The target is Redoxin from Bacteroidota.

Target sequence: MIKNVRSIFILLLATSVFSVSYRGKDSHIEGISIGDIAPSFTLQENGQEVNLKELQGKMVLLSFWAGYDATSRLRNATVCHAVRNRANRIKIVSVSFDDYQSVFEEIIKTDRISSEENCYVDRFDRTSELYKAYQLERGFRNYLLNERGEIMAKDVTPAQLQAYLN

Starting nanobody, numbered sequentially along the chain: EVQLLESGGGLVQPGGSLRLSCAASGRTLSDFITAWFRQAPGKERELVSEISSSGKTYYADSVKGRFTISRDNSKNTLYLQMNSLKPEDTAVYYCNALSVRGLDFEKYWGQGTLVTVSS

The two are predicted to dock like this:
């Protein structure tokens, strides 16, 4: 029971002893809200299997798109390019939901989205658990994850992303 | 624009073979990414195999080594040779053609042909 918020803040000088863990309501469960742990999944990239949890330790830009959706395709290209020279700070996870493998392959070539050290690119079917977990039937979007895999922001622009990295 | 008509479905025993055909009219299939999709009862439609306008092929892992996609441009017809059929291959199979012009995606679907693999 916290009746006196002011008393708790004053006790911060002495509160290393009185610390009661009130943080971490249920915001550390998996989900797609700000503060949630982003739902995990495994990518296949150049024969390499990478789970999203393995990218913890750096910020992650998680971008969902499809070539048939001009807005999300453009957003994916621009946010990925905005941070490509920041590999020491941020990882890129770019996931297409195009129905055709050859469409996906042509777009990543045309848009110059490559599987480099900080960039992981893969295609999933719209029947996948990933598609359902991020509720992508409601629209494609991006997420910015902190170093612990928690969602910091949604639908970030290139400018906002640069601000987070400065 | 392009009309697609599938044929060749039917009932077959496990281990058997079928060849699906998809005749196209209106436009030349070589201008498209062409593909076979399937939809099993109670499941979503999934990509089985595709062949690009340049002839590059793709197969879903579940059918790789058993199915072969091909296109006969002189007959404007897409084929799917299905060998070593399994009960899990039971589905309605759809022919599909995709035209990509810049950011425009135009999809054309056939009516579907039922394949049943059952003892």
């Amino acid at each position: 029971m916290i009746k006196n918020v002011r008393s708790i803040f004053i006790l911060l000088l002495a509160t290393s002893v009185f610390s009661v863990s009130y943080r971490g309501k249920d915001s550390h469960i998996e989900g797609i809200s700000i503060g949630d742990i982003a739902p995990s999944f495994t990518l296949q990239e150049n024969g390499q299997e990478v789970n999203l949890k393995e990218l913890q330790g750096k910020m992650v830009l998680l971008s969902f798109w499809a070539g048939y959706d001009a807005t999300s395709r453009l957003r994916n290209a621009t946010v990925c390019h905005a941070v490509r020279n920041r590999a020491n700070r941020i990882k890129i996870v770019s996931v297409s939901f195009d129905d055709y493998q050859s469409v996906f392959e042509e777009i990543i070539k045309t848009d110059r989205i490559s599987s480099e050290e900080n960039c992981y690119v893969d295609r999933f079917d719209r029947t996948s658990e990933l598609y359902k977990a991020y509720q992508l039937e409601r629209g494609f979007r991006n997420y910015l994850l902190n170093e612990r895999g928690e969602i910091m922001a949604k639908d970030v622009t290139p400018a906002q992303l640069q601000a987070y990295l400065n | 624009e392009v009309q697609l008509l599938e044929s060749g479905g039917g009932l077959v025993q496990p281990g058997g073979s079928l060849r699906l055909s998809c005749a196209a009219s209106g436009r030349t299939l070589s201008d498209f990414i062409t593909a076979w999709f399937r939809q099993a009862p109670g499941k979503e439609r999934e990509l089985v195999s595709e062949i690009s306008s340049s002839g590059k092929t793709y197969y879903a892992d579940s059918v790789k080594g058993r199915f072969t996609i091909s296109r006969d441009n002189s007959k404007n017809t897409l084929y799917l040779q299905m060998n070593s059929l399994k009960p899990e291959d039971t589905a309605v199979y759809y022919c599909n053609a995709l035209s990509v012009r810049g950011l425009d995606f135009e999809k054309y679907w056939g009516q579907g042909t039922l394949v049943t693999v059952s003892s």

All structures and binding effects here are model predictions, and experiments might show something different.

## Mutant 1: positions 52 and 98

The nanobody takes S to Y at position 52 in CDR2 and L to F at position 98 in CDR3. The serine grazes target S102, and the leucine rests against target Y100. The mutant comes out behind the starting design in the prediction. It has no reliable pose, so crowding by either ring is only a guess.

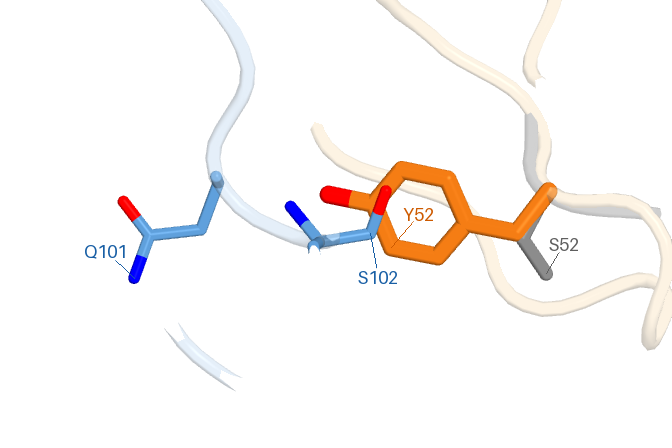
S to Y at position 52, overlaid on the earlier pose, with the old side chain gray, the new one orange, and target Q101 and S102 blue. Dashes in these pictures mark polar contacts in a single prediction; the description keeps to bonds found in a majority of the models.

## Mutant 2: position 58

Y to R at position 58 replaces a CDR2 ring lying against target Q101. This is predicted to stabilize the complex greatly, and the mutant becomes the incumbent. The arginine keeps that contact and forms a salt bridge with target E105. The pose shifts, bringing binder I33 against target V103 and E106, and binder L47 against target Y100. Shedding the ring may allow this better seating and matter more than the added charge.

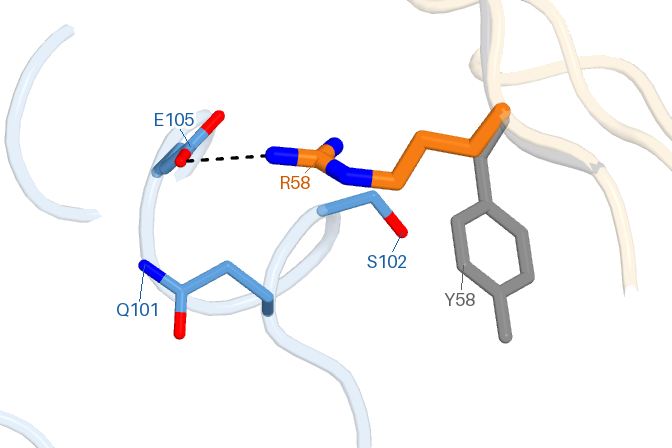
Y to R at position 58 by target Q101, S102 and E105, with the old binder overlaid on the new pose.

## Mutant 3: positions 98 and 105

CDR3 receives L to V at position 98 and F to Y at position 105. The leucine now only brushes target V103, while the phenylalanine contacts target G67, V103 and I107. The pair comes out ahead in the prediction and is carried forward. In another shifted pose, the valine meets target Y100 and V103, and the tyrosine covers target G67 and Y68. Binder I33, A35 and E50 also close around target Y100, which may explain the gain, though neither mutation can be credited alone.

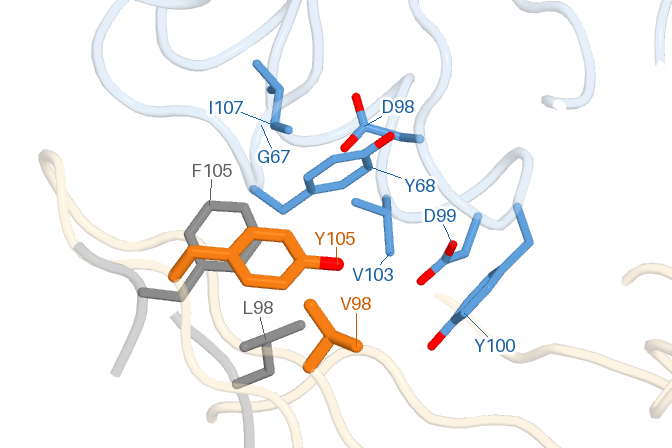
L to V at position 98 and F to Y at position 105, near target G67, Y68, Y100 and V103.

## Mutant 4: position 100

V to I at position 100 enlarges a CDR3 side chain touching target E106 and I107. Predicted binding is essentially unchanged, and the incumbent stays. Isoleucine touches the same residues, so its extra carbon seems to fit without adding much.

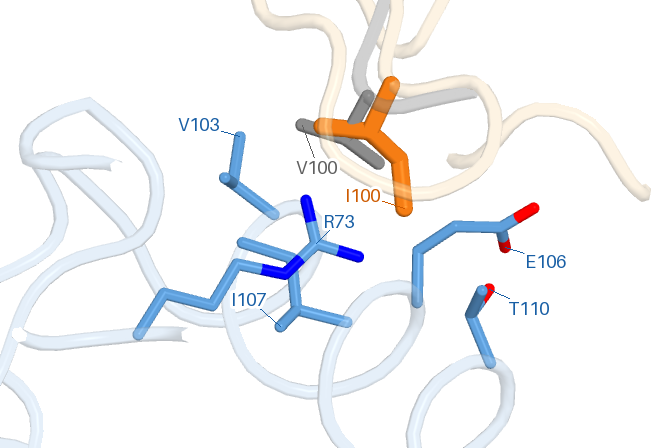
V to I at position 100, beside target E106, I107 and T110.

## Mutant 5: position 50

E to K at position 50 reverses a charge in CDR2. The glutamate lies against target Y100 and Q101, hydrogen bonding to the backbone of Q101 and S102 and to the S102 side chain. The mutation is computed to be very unfavorable, and no dependable pose emerges. Lysine's side chain cannot accept hydrogen bonds, which probably undoes this anchor at the start of the target's helix.

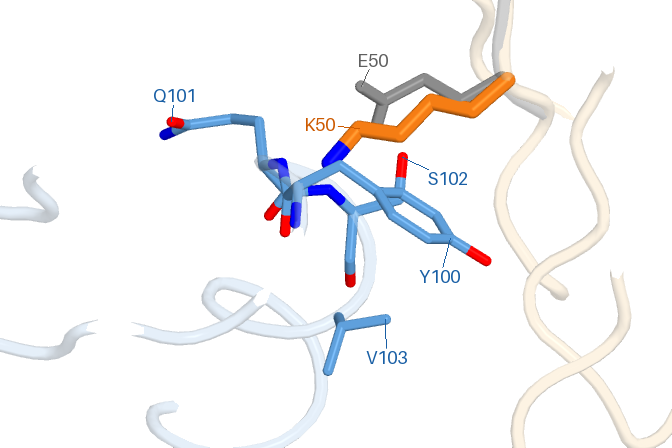
E to K at position 50, overlaid on the earlier pose by target Y100, Q101 and S102.

## Mutant 6: position 105

Y to K at position 105 exchanges the ring covering target G67 and Y68 for a flexible, charged chain. The result is a much poorer predicted binder that cannot be placed with confidence. Lysine likely offers too little flat surface and is costly to shield from water.

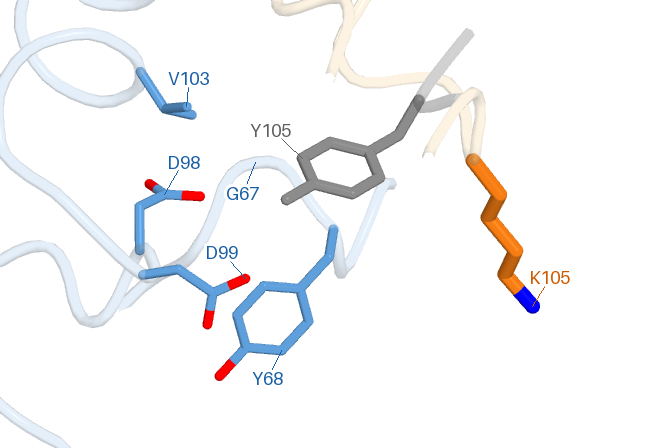
Y to K at position 105, overlaid on the earlier pose by target G67 and Y68.

## Mutant 7: positions 34 and 105

T to S at position 34 in CDR1 accompanies Y to L at position 105. The threonine scarcely reaches target Y100, and the tyrosine sits on target G67 and Y68. In the prediction, this mutant comes out behind. The serine makes no steady contact, while leucine keeps the tyrosine's partners and contacts appear elsewhere. The contacts do not explain the decline, though leucine may fit less closely than a ring.

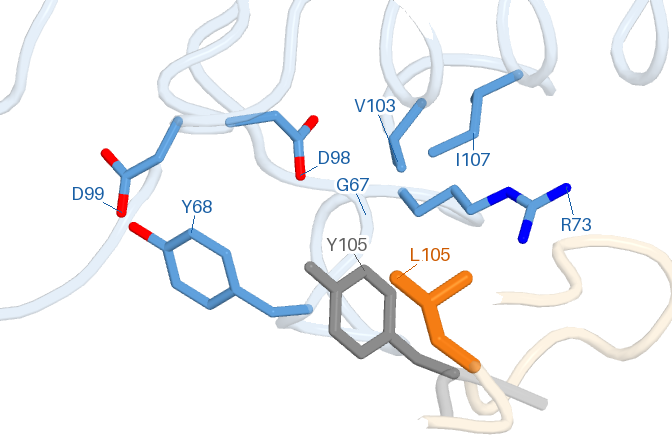
Y to L at position 105, near target G67, Y68 and V103.

## Mutant 8: positions 33 and 58

I to N at position 33 in CDR1 comes with R to Y at position 58. The isoleucine spans target Y100, S102, V103 and E106, and the arginine engages target Q101 and E105. Together they are predicted to destabilize the complex severely. The pose shifts, with the asparagine hydrogen bonding to target E106 but leaving S102 and V103, and the tyrosine hydrogen bonding to target E105. Lost nonpolar packing, the restored ring, or both could be responsible.

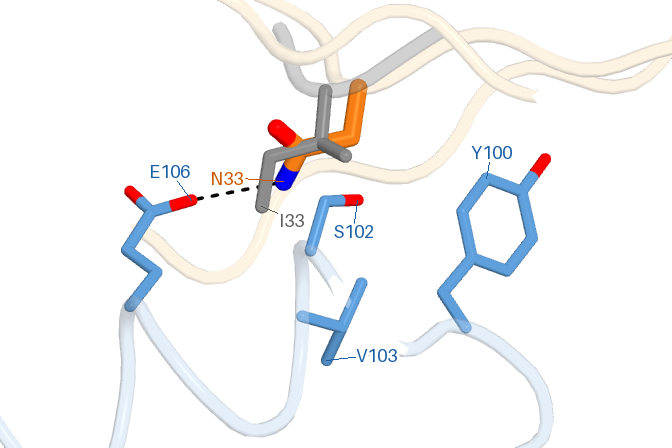
I to N at position 33, among target Y100, S102, V103 and E106.

## Mutant 9: positions 98 and 102

This mutant combines V to F at position 98 with G to R at position 102, both in CDR3. The valine touches target Y100 and V103, and the glycine backbone hydrogen bonds to target R73. It comes out far behind in the prediction. The backbone bond survives, but the phenylalanine touches only target V103, and binder I33, A35 and E50 lose their packing against target Y100. The ring may be wedging that cluster open, although the arginine could contribute.

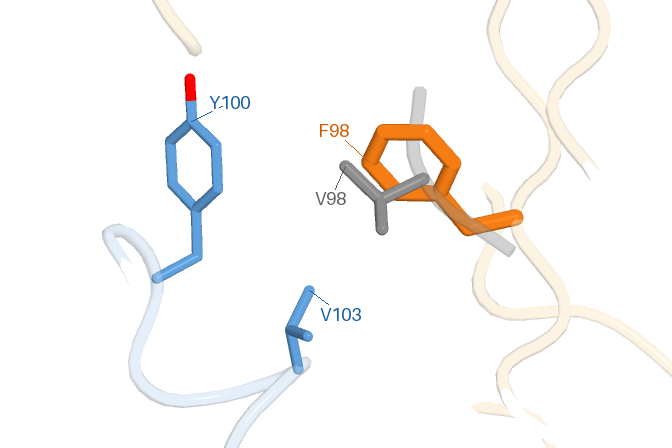
V to F at position 98, beside target Y100 and V103.

## Mutant 10: positions 104 and 105

D to Q at position 104 and Y to P at position 105 alter CDR3 neighbors, the first skimming target R73 and the second covering target G67 and Y68. The combination is computed to be strongly unfavorable. Glutamine just reaches target A70 and proline retains the tyrosine's partners, but binder V98 leaves target Y100. Proline's constrained backbone may distort the loop.

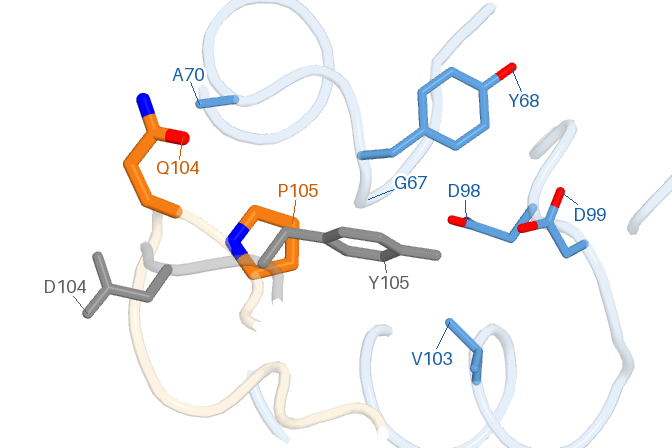
D to Q at position 104 and Y to P at position 105, near target G67, Y68 and A70.

## Mutant 11: positions 50 and 56

CDR2 takes E to N at position 50 and K to Y at position 56. The glutamate hydrogen bonds to target Q101 and S102, whereas the lysine hardly meets target E105. This is a poorer predicted binder than the incumbent. Asparagine still touches target Y100 and bonds to the S102 side chain, but the backbone bonds disappear, and the tyrosine finds no lasting partner. A shorter, neutral residue probably caps the target's helix less well.

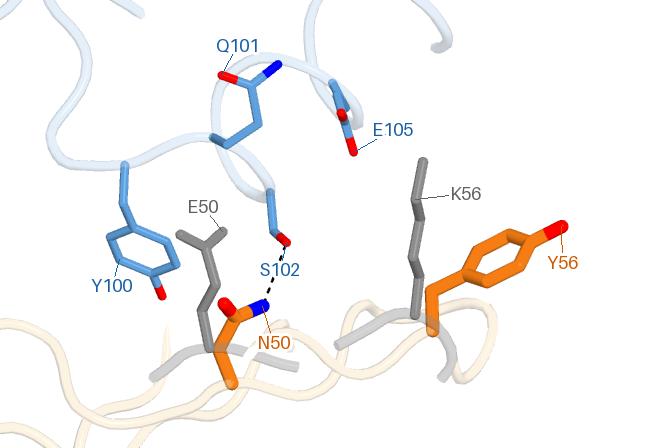
E to N at position 50 and K to Y at position 56, with target Y100, Q101, S102 and E105.

## Mutant 12: positions 58 and 98

R to M at position 58 is paired with V to L at position 98. The arginine contacts target Q101 and E105, and the valine target Y100 and V103. The prediction puts this mutant far behind. Both replacements keep the local packing, and binder K56 takes over the salt bridge to target E105. However, binder I33 loses target Y100 and binder K107 loses target D99. The longer leucine may disturb the fit, but its effect cannot be separated from methionine's.

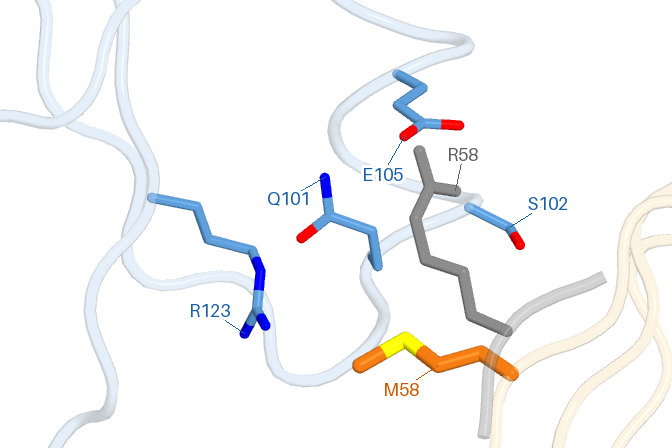
R to M at position 58, near target Q101, E105 and R123.

## Mutant 13: position 107

K to N at position 107 replaces the CDR3 lysine that forms a salt bridge with target D99. The mutant comes out level in the prediction and is not kept. Asparagine has no steady contact, while binder R58 gains a hydrogen bond to target S102. Either the bridge is worth little or the new bond offsets its loss.

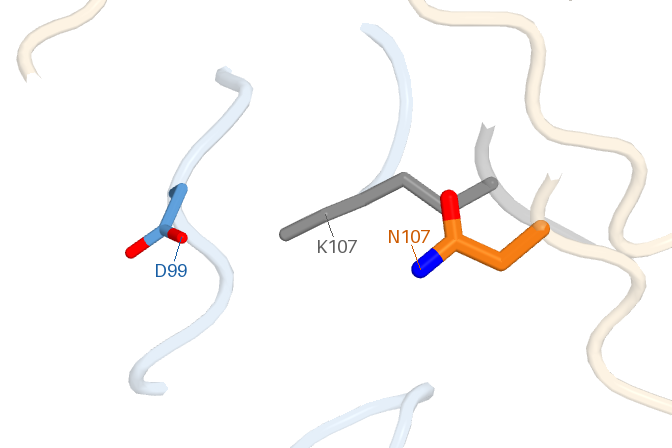
K to N at position 107, with target D99.

## Mutant 14: position 105

Y to T at position 105 puts a small polar residue where the ring meets target G67 and Y68. The mutation is predicted to destabilize the complex. Threonine hydrogen bonds to the backbone of target G67 but gives up the packing, and binder E50 loses its hold on target Q101. The new bond apparently cannot replace a broad aromatic face.

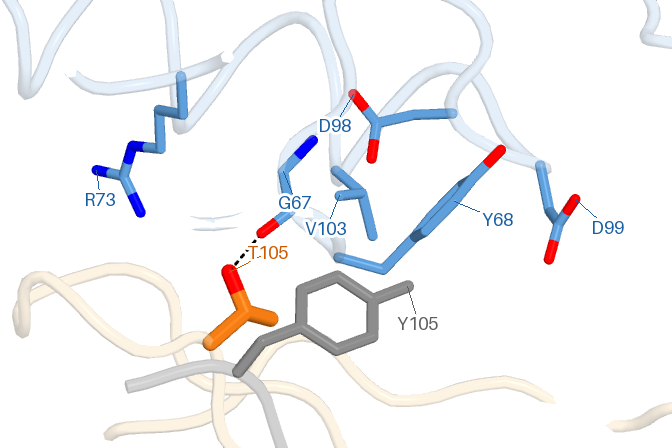
Y to T at position 105, beside target G67 and Y68.

## Mutant 15: position 50

E to L at position 50 places a nonpolar side chain where glutamate touches target Y100 and bonds to Q101 and S102. A far poorer predicted binder results, with no trustworthy pose. Taken with lysine and asparagine, this suggests that the position depends on accepting hydrogen bonds.

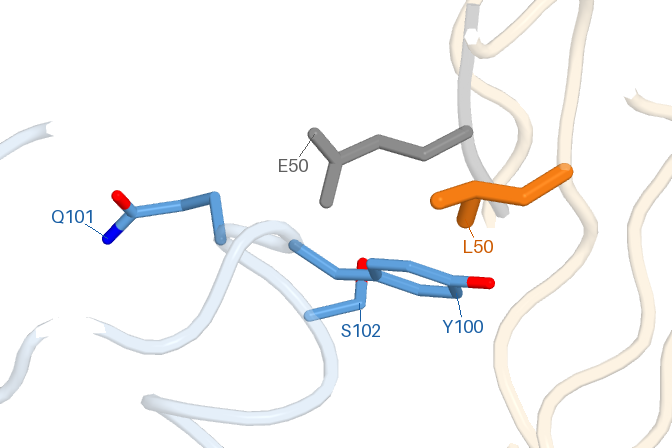
E to L at position 50, overlaid on the earlier pose by target Y100, Q101 and S102.

## Mutant 16: positions 98 and 102

V to Y at position 98 and G to Y at position 102 replace the valine against target Y100 and V103 and the glycine whose backbone bonds to target R73. The pair is computed to be highly unfavorable, and its placement is uncertain. Crowding at binder position 98 would fit the earlier results, but losing the flexible glycine may also matter.

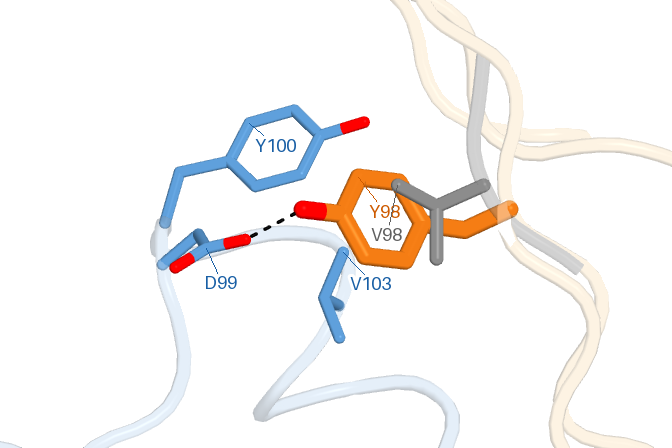
V to Y at position 98, overlaid on the earlier pose by target D99, Y100 and V103.

## Mutant 17: position 58

R to L at position 58 removes the charge from the residue that leans on target Q101 and pairs with E105. Predicted binding holds about steady, and the incumbent keeps its arginine. Leucine still contacts target Q101, and binder K56 picks up target E105. Arginine's own salt bridge therefore looks dispensable, at least when a neighbor can supply one.

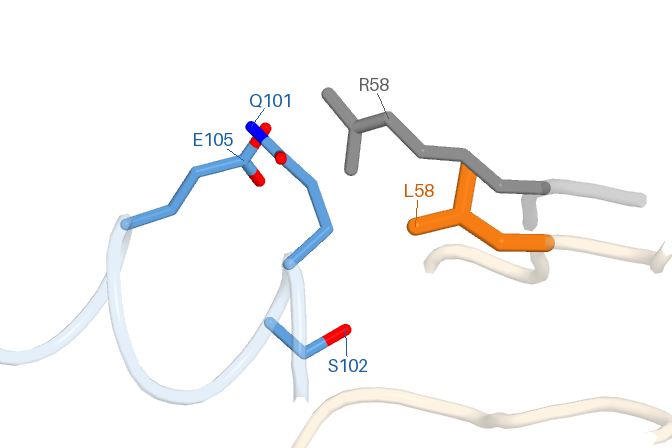
R to L at position 58, beside target Q101, S102 and E105.

## Mutant 18: positions 33 and 100

I to V at position 33 joins V to I at position 100. The old isoleucine contacts target Y100, S102, V103 and E106, and the old valine target E106 and I107. This is a better predicted binder and becomes the incumbent. Both positions keep their partners, and the backbone of binder V33 gains a hydrogen bond to target Y100, although binder E50 loses its bond to target Q101 and binder V98 leaves target Y100. Since the mutation at position 100 is neutral alone, the gain probably comes from trimming position 33, by itself or in combination.

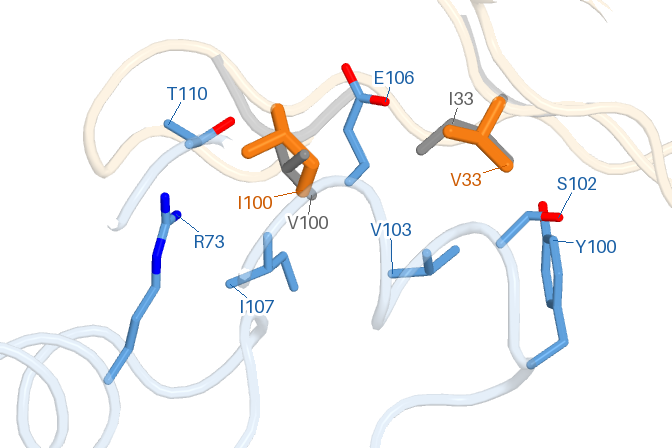
I to V at position 33 and V to I at position 100, with target Y100, V103, E106 and I107.

## The resulting design

Mutant 18 is the best overall, far ahead of the start in the prediction and with a confidently modelled interface. It carries V33, R58, V98, I100 and Y105.

Final sequence: EVQLLESGGGLVQPGGSLRLSCAASGRTLSDFVTAWFRQAPGKERELVSEISSSGKTRYADSVKGRFTISRDNSKNTLYLQMNSLKPEDTAVYYCNAVSIRGLDYEKYWGQGTLVTVSS

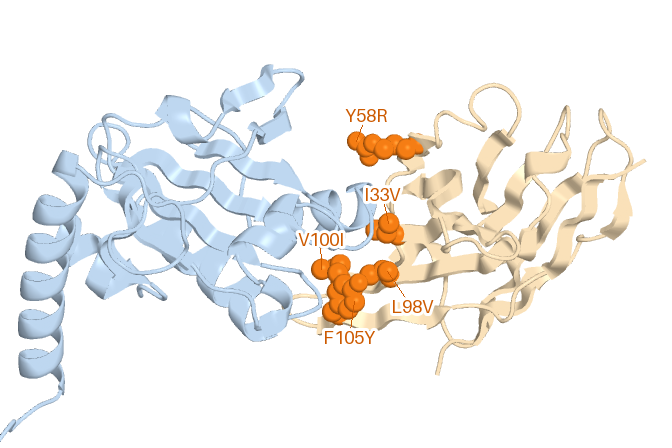
The whole final complex, with the target pale blue, the binder pale orange, and side chains that differ from the start as orange spheres.

## What this target wants from a binder

The predictions favor a snug enclosure for target Y100, built from binder V33, A35, F37, L47, E50 and N96. Compact, branched nonpolar residues suit binder positions 33 and 98, which also meet target V103. Glutamate is preferred at binder position 50, accepting hydrogen bonds around target S102, and an aromatic ring at binder position 105, over target G67 and Y68.

There is more latitude elsewhere on the binder. Arginine or leucine serves at position 58, valine or isoleucine fits at 100, and the salt bridge from 107 appears optional.

The predictions argue against lysine or leucine at position 50, tyrosine at 58, and losing the ring at 105. Bulk at 98 or 102 and asparagine at 33 also look risky, though that evidence comes from paired mutations. Overall, they favor preserving the close fit around target Y100 over adding polar contacts elsewhere.